# Nanobody variants against a cupin domain

The target was an (S)-ureidoglycine aminohydrolase cupin domain-containing protein.

Target sequence: MAHFVRFDREDLPPPEMSAPSPEKVLAGDPRFTLWTLDADMDETRFAGYWASTPGTWRVSYDEWEYCTLVEGHAIVKEDGKEAVHLHPGDHFIFRPGYTGQWQVVEPVLKTFVVIMSAR

Starting nanobody, numbered sequentially: QVQLVESGGGLVQPGGSLRLSCAASGFTFRSYRMIWVRQAPGKGPEWIAYIGRRKARFRDDSTKGRFTISRDNAKNTLYLQMTSLKPEDTALYYCARGVPPFSDYFYRGPGTQVTVSS

Modelled complex:
């Protein structure tokens, strides 16, 4: 069992392909690619890469998620707040209770660390 | 392609029980986290429980003590056993495949109605 996990874009596991629920899509046809590089035995912590093609969709987070944007350009807008532009090198956190939207302007790649609030 | 079909809903009295089932096809079921989501009249959708490859998790303690989520990977079927049902549980219940954000979902079925009333 390895105790060290390096993120290596040249050596990724098979991805999970998805998209937002159709009723949440506001514009475009965004398509997601998820690579889970690590998950704990309780399946409450996850880390990996996530990618999306351009589009705009509504999101709600009921989890804590730390992210770094590796490629692309996105705009996140929490309900009732100003839009925030995200560029490569940005680090950001979504906290449980966040509701708003993502807009992917240029195809994005991000890293993530997710901690579920589940019981 | 991806299809989820819920069943097992119905009308029950408070304190009653129901077992919901979700038949899945068109994807490798065992590889995905599966989620039960409900939508009460006039409200937005609310995830209530998910089950990964090995572990079940609940959004909060109120359903954790009354509901049990399980899966049978050999039959590509997701289950929700509900007990001690309350009028507040009245909703359309959906089976869904999880997506990032991990508390969100994609590919849901048409839902099965659960109505809890005297």
């Amino acid at each position: 069992m390895a105790h060290f996990v390096r993120f290596d874009r040249e050596d990724l596991p098979p991805p999970e392909m998805s998209a937002p629920s159709p009723e949440k899509v506001l514009a475009g046809d965004p398509r997601f690619t998820l690579w889970t590089l690590d998950a704990d035995m309780d399946e409450t912590r996850f880390a990996g890469y996530w990618a999306s093609t351009p589009g705009t969709w509504r999101v709600s987070y009921d989890e804590w998620e730390y992210c770094t944007l590796v490629e692309g350009h996105a705009i996140v807008k929490e309900d009732g707040k100003e839009a925030v532009h995200l560029h490569p090198g940005d680090h950001f956190i979504f906290r449980p209770g966040y509701t708003g939207q993502w807009q992917v302007v240029e195809p994005v790649l991000k890293t993530f660390v997710v901690i579920m609030s589940a019981r | 392609q991806v299809q989820l079909v819920e069943s097992g809903g119905g009308l029950v009295q408070p304190g009653g029980s129901l077992r919901l089932s979700c038949a899945a096809s068109g994807f490798t079921f065992r590889s995905y986290r599966m989620i039960w989501v409900r939508q009460a009249p006039g409200k937005g959708p609310e995830w209530i429980a998910y089950i990964g490859r090995r572990k079940a998790r609940f959004r909060d303690d109120s359903t954790k003590g009354r509901f049990t989520i399980s899966r049978d990977n050999a039959k590509n079927t997701l289950y929700l056993q509900m007990t001690s049902l309350k009028p507040e549980d009245t909703a359309l219940y959906y089976c869904a495949r999880g997506v990032p954000p991990f508390s969100d979902y994609f590919y849901r079925g048409p839902g099965t109605q659960v109505t809890v009333s005297s």

All structures and effects on binding were computed, not measured.

## Round 1: arginine in place of Tyr32, isoleucine in place of Phe58

Predicted binding was weaker with this pair than with the starting nanobody. Tyr32 in CDR1 had rested against target Glu16, and Phe58 in CDR2 had shared a backbone hydrogen bond with target Arg119. The variant could not be placed reliably, and neither mutation could be blamed alone.

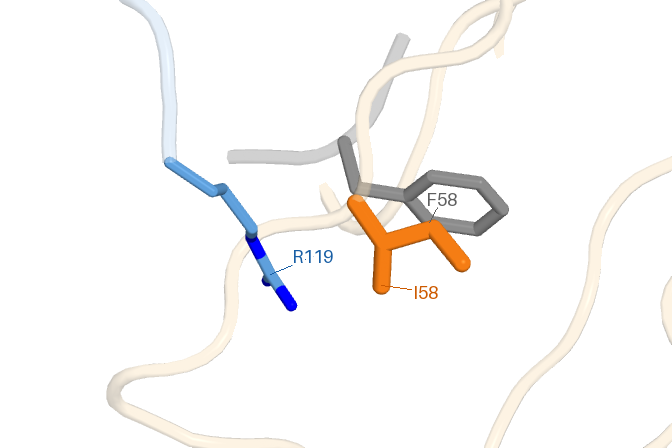
Isoleucine (orange) in place of Phe58 (gray), beside target Arg119 (blue). Each close-up shows one of several predicted models, with close polar atoms joined by dashes; some don't hold up in repeat predictions, and the text doesn't count them.

## Round 2: glutamate in place of Phe102

This CDR3 mutation weakened predicted binding, so the start remained the current lead. Phe102 had lain against target Leu34, whereas the variant had no dependable pose. A carboxylate was probably a poor partner for that hydrophobic surface.

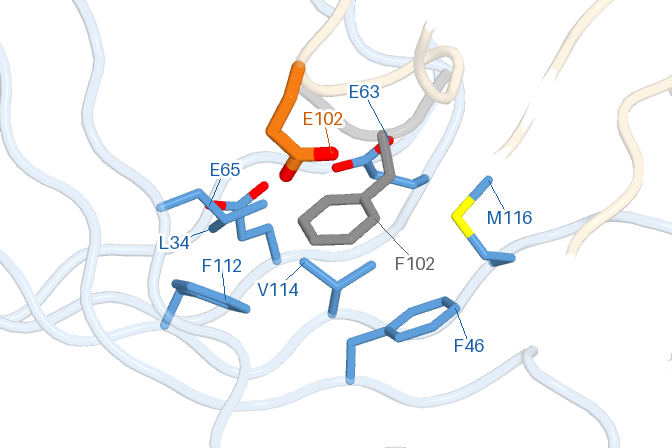
Glutamate in place of Phe102, overlaid on the earlier pose near target Leu34, Glu65, Phe112 and Val114.

## Round 3: isoleucine in place of Val99, asparagine in place of Tyr105

Together these CDR3 mutations made predicted binding much stronger, and both were kept. Val99 had lacked a steady contact, but the larger Ile99 reached target Phe46. Tyr105 had hydrogen-bonded through its backbone to target Ser21, while Asn105 only grazed target Ala19 and Ser21. Binder Arg108 also lost its salt bridge to target Glu23. Added hydrophobic contact may have outweighed these losses, though neither mutation was tested alone.

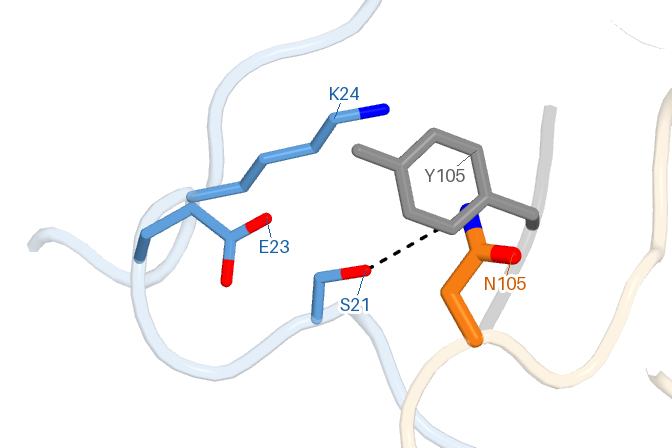
Asparagine in place of Tyr105, with target Ser21, Glu23 and Lys24.

## Round 4: threonine in place of Arg57

With threonine at this CDR2 position, predicted binding was much weaker than for the current lead. Arg57 had hydrogen-bonded to the target backbone at Asp42 and Arg119 and touched target Thr44 and Ala118. Thr57 met only target Asp42, the nanobody shifted, and binder Phe58 lost its backbone bond. Threonine seemed too short to span the two target loops.

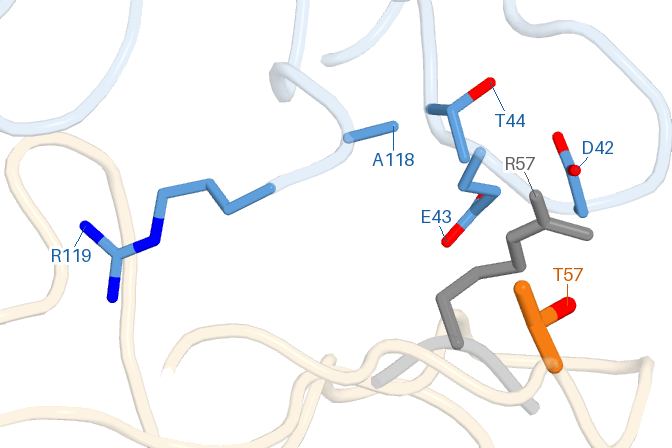
Threonine in place of Arg57, with target Asp42, Thr44, Ala118 and Arg119.

## Round 5: tryptophan in place of Tyr50

Enlarging this CDR2 ring weakened predicted binding sharply. Tyr50 had hydrogen-bonded to the backbone of target Glu43 and nestled among target Glu43, Phe46, Met116 and Ala118. Trp50 touched only the first two and made no such bond, suggesting that tyrosine's hydroxyl and shape suited the site.

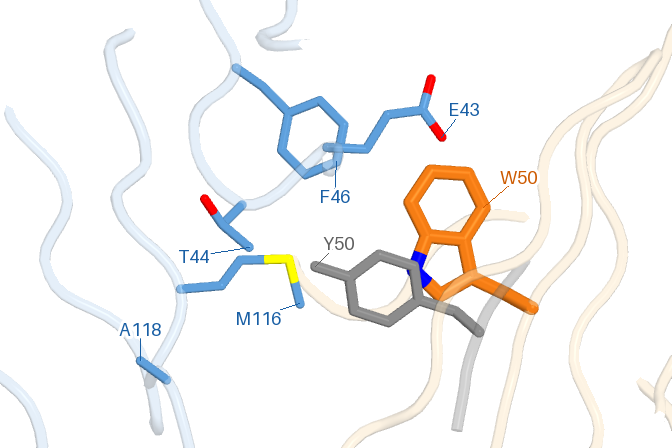
Tryptophan in place of Tyr50, with target Glu43, Phe46, Met116 and Ala118.

## Round 6: alanine in place of Lys55

Alanine here in CDR2 gave stronger predicted binding and joined the current lead. It gave up lysine's salt bridge to target Asp42 but stayed against target Asp42 and Glu43, while binder Arg54 gained contact with the latter. Surface salt bridges often contribute little, and the shorter side chain may have let its neighbor settle closer.

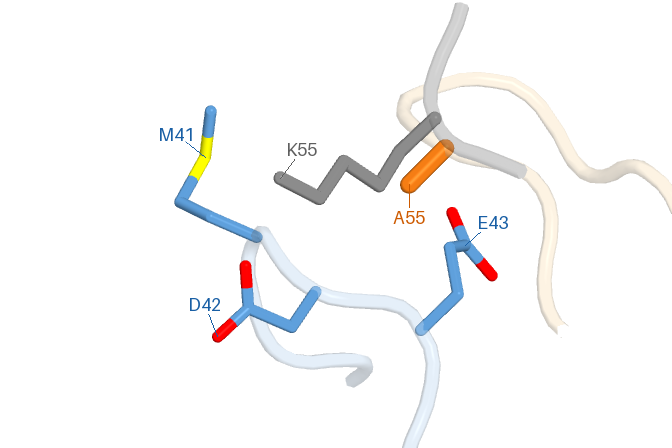
Alanine in place of Lys55, with target Met41, Asp42 and Glu43.

## Round 7: aspartate in place of Phe106

Predicted binding became weaker with aspartate at this CDR3 position. Phe106 had covered target Ala19 and Pro20, but Asp106 merely brushed that stretch. Binder Tyr32, Arg33 and Arg97 lost contacts too. Gains elsewhere, including a hydrogen bond from binder Trp47 to target Asp62, apparently could not make up for the missing ring.

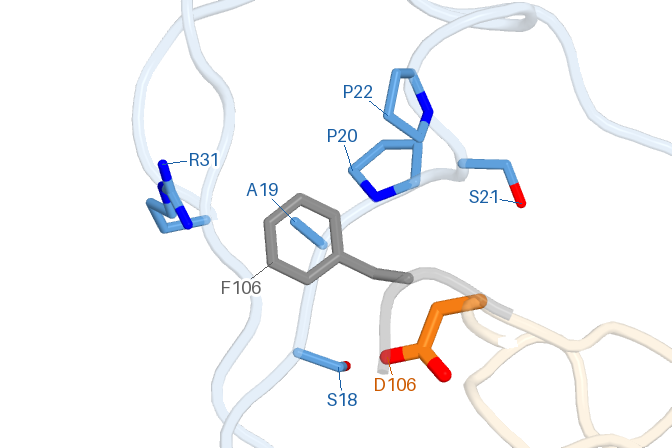
Aspartate in place of Phe106, with target Ser18, Ala19, Pro20 and Ser21.

## Round 8: tyrosine in place of Arg57

The tyrosine variant was predicted to bind much more weakly. Tyr57 leaned on target Thr44 and Met116 but lacked arginine's hydrogen bond to the backbone of target Arg119. Binder Phe58 lost its bond to that residue as well. Bulk alone seemed unable to replace arginine's long, flexible hydrogen-bond donor.

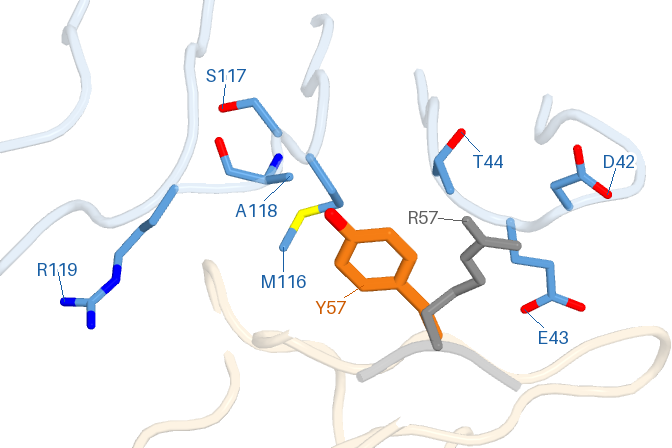
Tyrosine in place of Arg57, with target Thr44, Met116, Ala118 and Arg119.

## Round 9: aspartate in place of Arg33, phenylalanine in place of Tyr107

This pair left predicted binding far weaker and the pose uncertain. Arg33 in CDR1 had formed a salt bridge with target Glu16 and a hydrogen bond with target Thr36, while Tyr107 in CDR3 had touched target Ser18. Charge reversal beside an acidic surface was a plausible cause, but its effect could not be separated from removing the tyrosine hydroxyl.

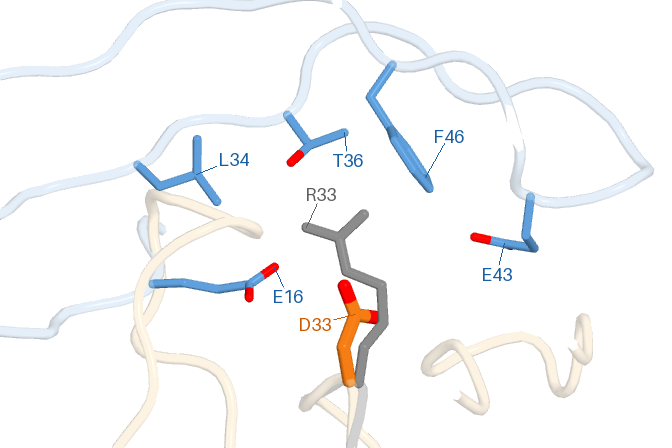
Aspartate in place of Arg33, overlaid on the earlier pose near target Glu16, Thr36 and Glu43.

## Round 10: glycine in place of Ala55, serine in place of Phe102

Much weaker predicted binding followed these two mutations, and no reliable complex emerged. Ala55 had touched target Asp42 and Glu43, and Phe102 had sat against target Leu34, Phe112 and Val114. Serine may have left that hydrophobic patch uncovered, and glycine may have loosened CDR2, but their shares were unresolved.

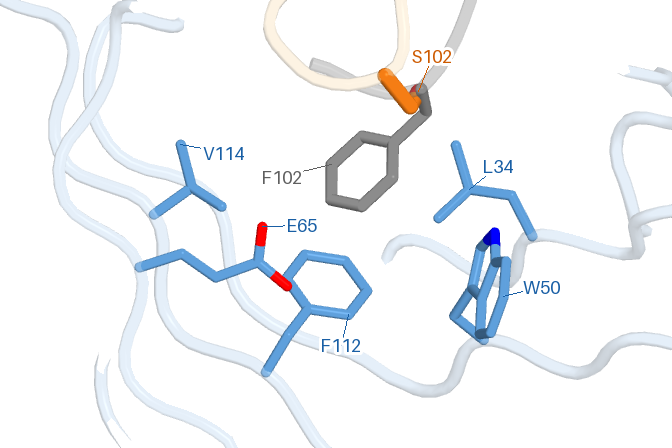
Serine in place of Phe102, with target Leu34, Trp50, Phe112 and Val114.

## Round 11: asparagine in place of Arg57

Asparagine made predicted binding far weaker. Where Arg57 had reached target Glu43, Thr44, Ala118 and Arg119, Asn57 held no lasting contact, and the nanobody moved. As with threonine and tyrosine, a polar group without arginine's reach and charge appeared insufficient.

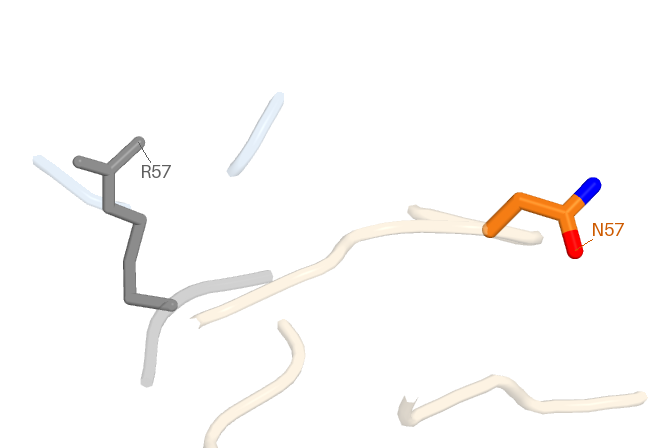
Asparagine in place of Arg57, with the earlier binder overlaid on the new pose and no target residue near enough to draw.

## Round 12: glutamine in place of Asp104

Predicted binding was stronger with this CDR3 mutation, which was carried forward. Gln104 lost aspartate's salt bridge to target Lys24, but kept contact with target Pro20 and a hydrogen bond from its backbone to target Ser21. It also reached target Phe32. That added packing may have explained the gain, even though binder Arg33 let go of target Glu16 and Thr36.

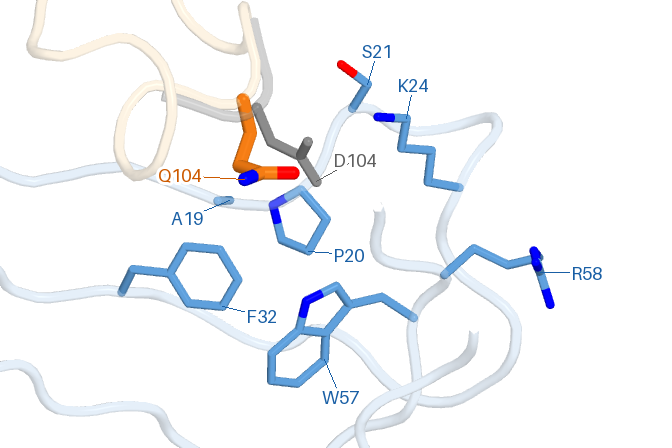
Glutamine in place of Asp104, with target Pro20, Ser21, Lys24 and Phe32.

## Round 13: tyrosine in place of Phe102

Adding a hydroxyl to this ring made predicted binding much weaker than for the current lead. Phe102 had fitted among target Leu34, Trp50, Phe112 and Val114. Tyr102 gained hydrogen bonds to target Glu65 and Lys110, but lost target Val114 and the backbone bond to target Ser18. Binder Arg53 and Arg97 also lost hydrogen bonds, so accommodating the hydroxyl probably cost more than it returned.

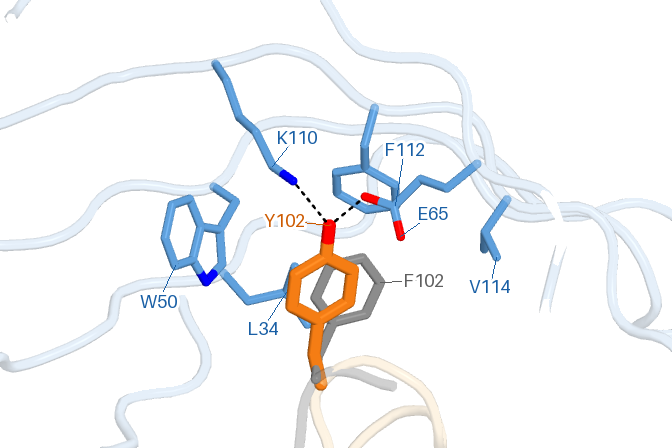
Tyrosine in place of Phe102, with target Leu34, Trp50, Glu65, Lys110, Phe112 and Val114.

## Round 14: aspartate in place of Gly52

This CDR2 mutation greatly weakened predicted binding. Gly52 had just skimmed target Glu43, and the variant had no trustworthy placement. Aspartate may have crowded the site, repelled that glutamate or strained a backbone shape suited to glycine.

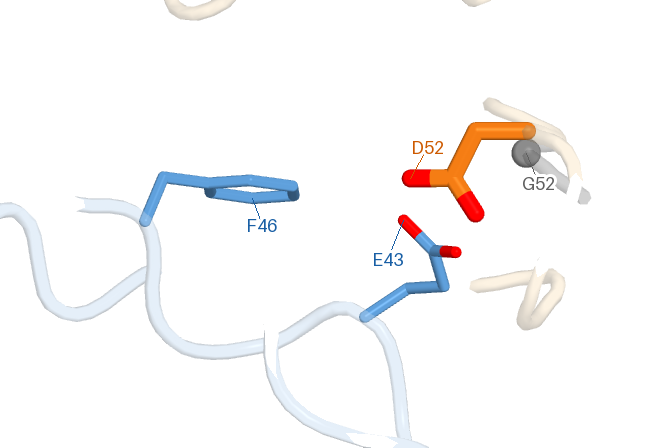
Aspartate in place of Gly52, overlaid on the earlier pose near target Glu43 and Phe46.

## Round 15: valine in place of Tyr32

With valine, predicted binding was far weaker. Tyr32 had rested on target Glu16, whereas Val32 found no steady partner. The nanobody shifted, taking binder Tyr50 and Ile99 off target Phe46. The ring may have helped orient the binder, a reading also compatible with round 1.

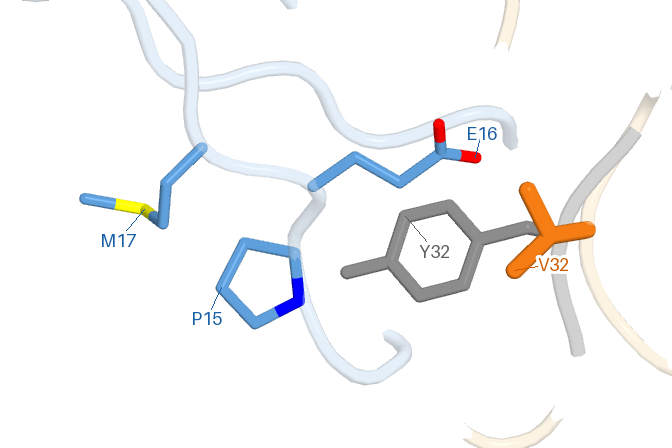
Valine in place of Tyr32, with target Pro15, Glu16 and Met17.

## Round 16: aspartate in place of Phe106

Repeated on the current lead, which now carried Gln104, this mutation gave much weaker predicted binding. Asp106 traded the ring's contact with target Ala19 for a backbone hydrogen bond to target Ser21. The pose moved, and binder Tyr32 and Arg33 lost contacts. As in round 7, the ring seemed to help seat CDR1 as well as its own loop.

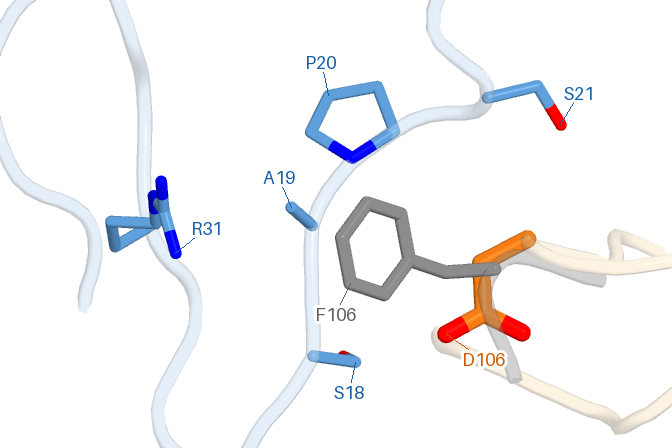
Aspartate in place of Phe106, with target Ser18, Ala19, Pro20, Ser21 and Arg31.

## The final design and what the predictions favored

The best design came from round 12, with much stronger predicted binding than the start. It carried alanine in place of Lys55, isoleucine in place of Val99, glutamine in place of Asp104 and asparagine in place of Tyr105.

Final sequence: QVQLVESGGGLVQPGGSLRLSCAASGFTFRSYRMIWVRQAPGKGPEWIAYIGRRAARFRDDSTKGRFTISRDNAKNTLYLQMTSLKPEDTALYYCARGIPPFSQNFYRGPGTQVTVSS

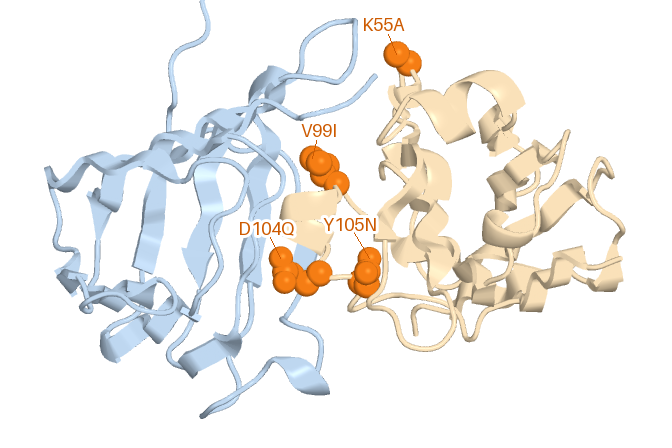
The final complex, with the target pale blue, the binder pale orange and the side chains that differ from the start as orange spheres.

In CDR3, the predictions favored phenylalanine at 102 for the target's hydrophobic patch of Leu34, Trp50, Phe112 and Val114, and another at 106 over target Ala19. They preferred neutral glutamine at 104, reaching target Phe32. Binder Ile99 against target Phe46 was favored too, though tested only alongside Asn105.

Around the acidic target loop at Asp42 and Glu43, they favored glycine at binder position 52, a small alanine at 55, and tyrosine at 50 and arginine at 57 to hydrogen-bond with the target backbone. In CDR1 they favored an aromatic Tyr32 against target Glu16 and, less certainly, a positive Arg33.

They disfavored acidic side chains at binder positions 52, 102 and 106, a larger ring at 50, valine at 32, every tested replacement of Arg57, and even an added hydroxyl at 102. Salt bridges from binder positions 55 and 104 were dispensable, while close nonpolar packing and hydrogen bonds to the target backbone appeared worth preserving.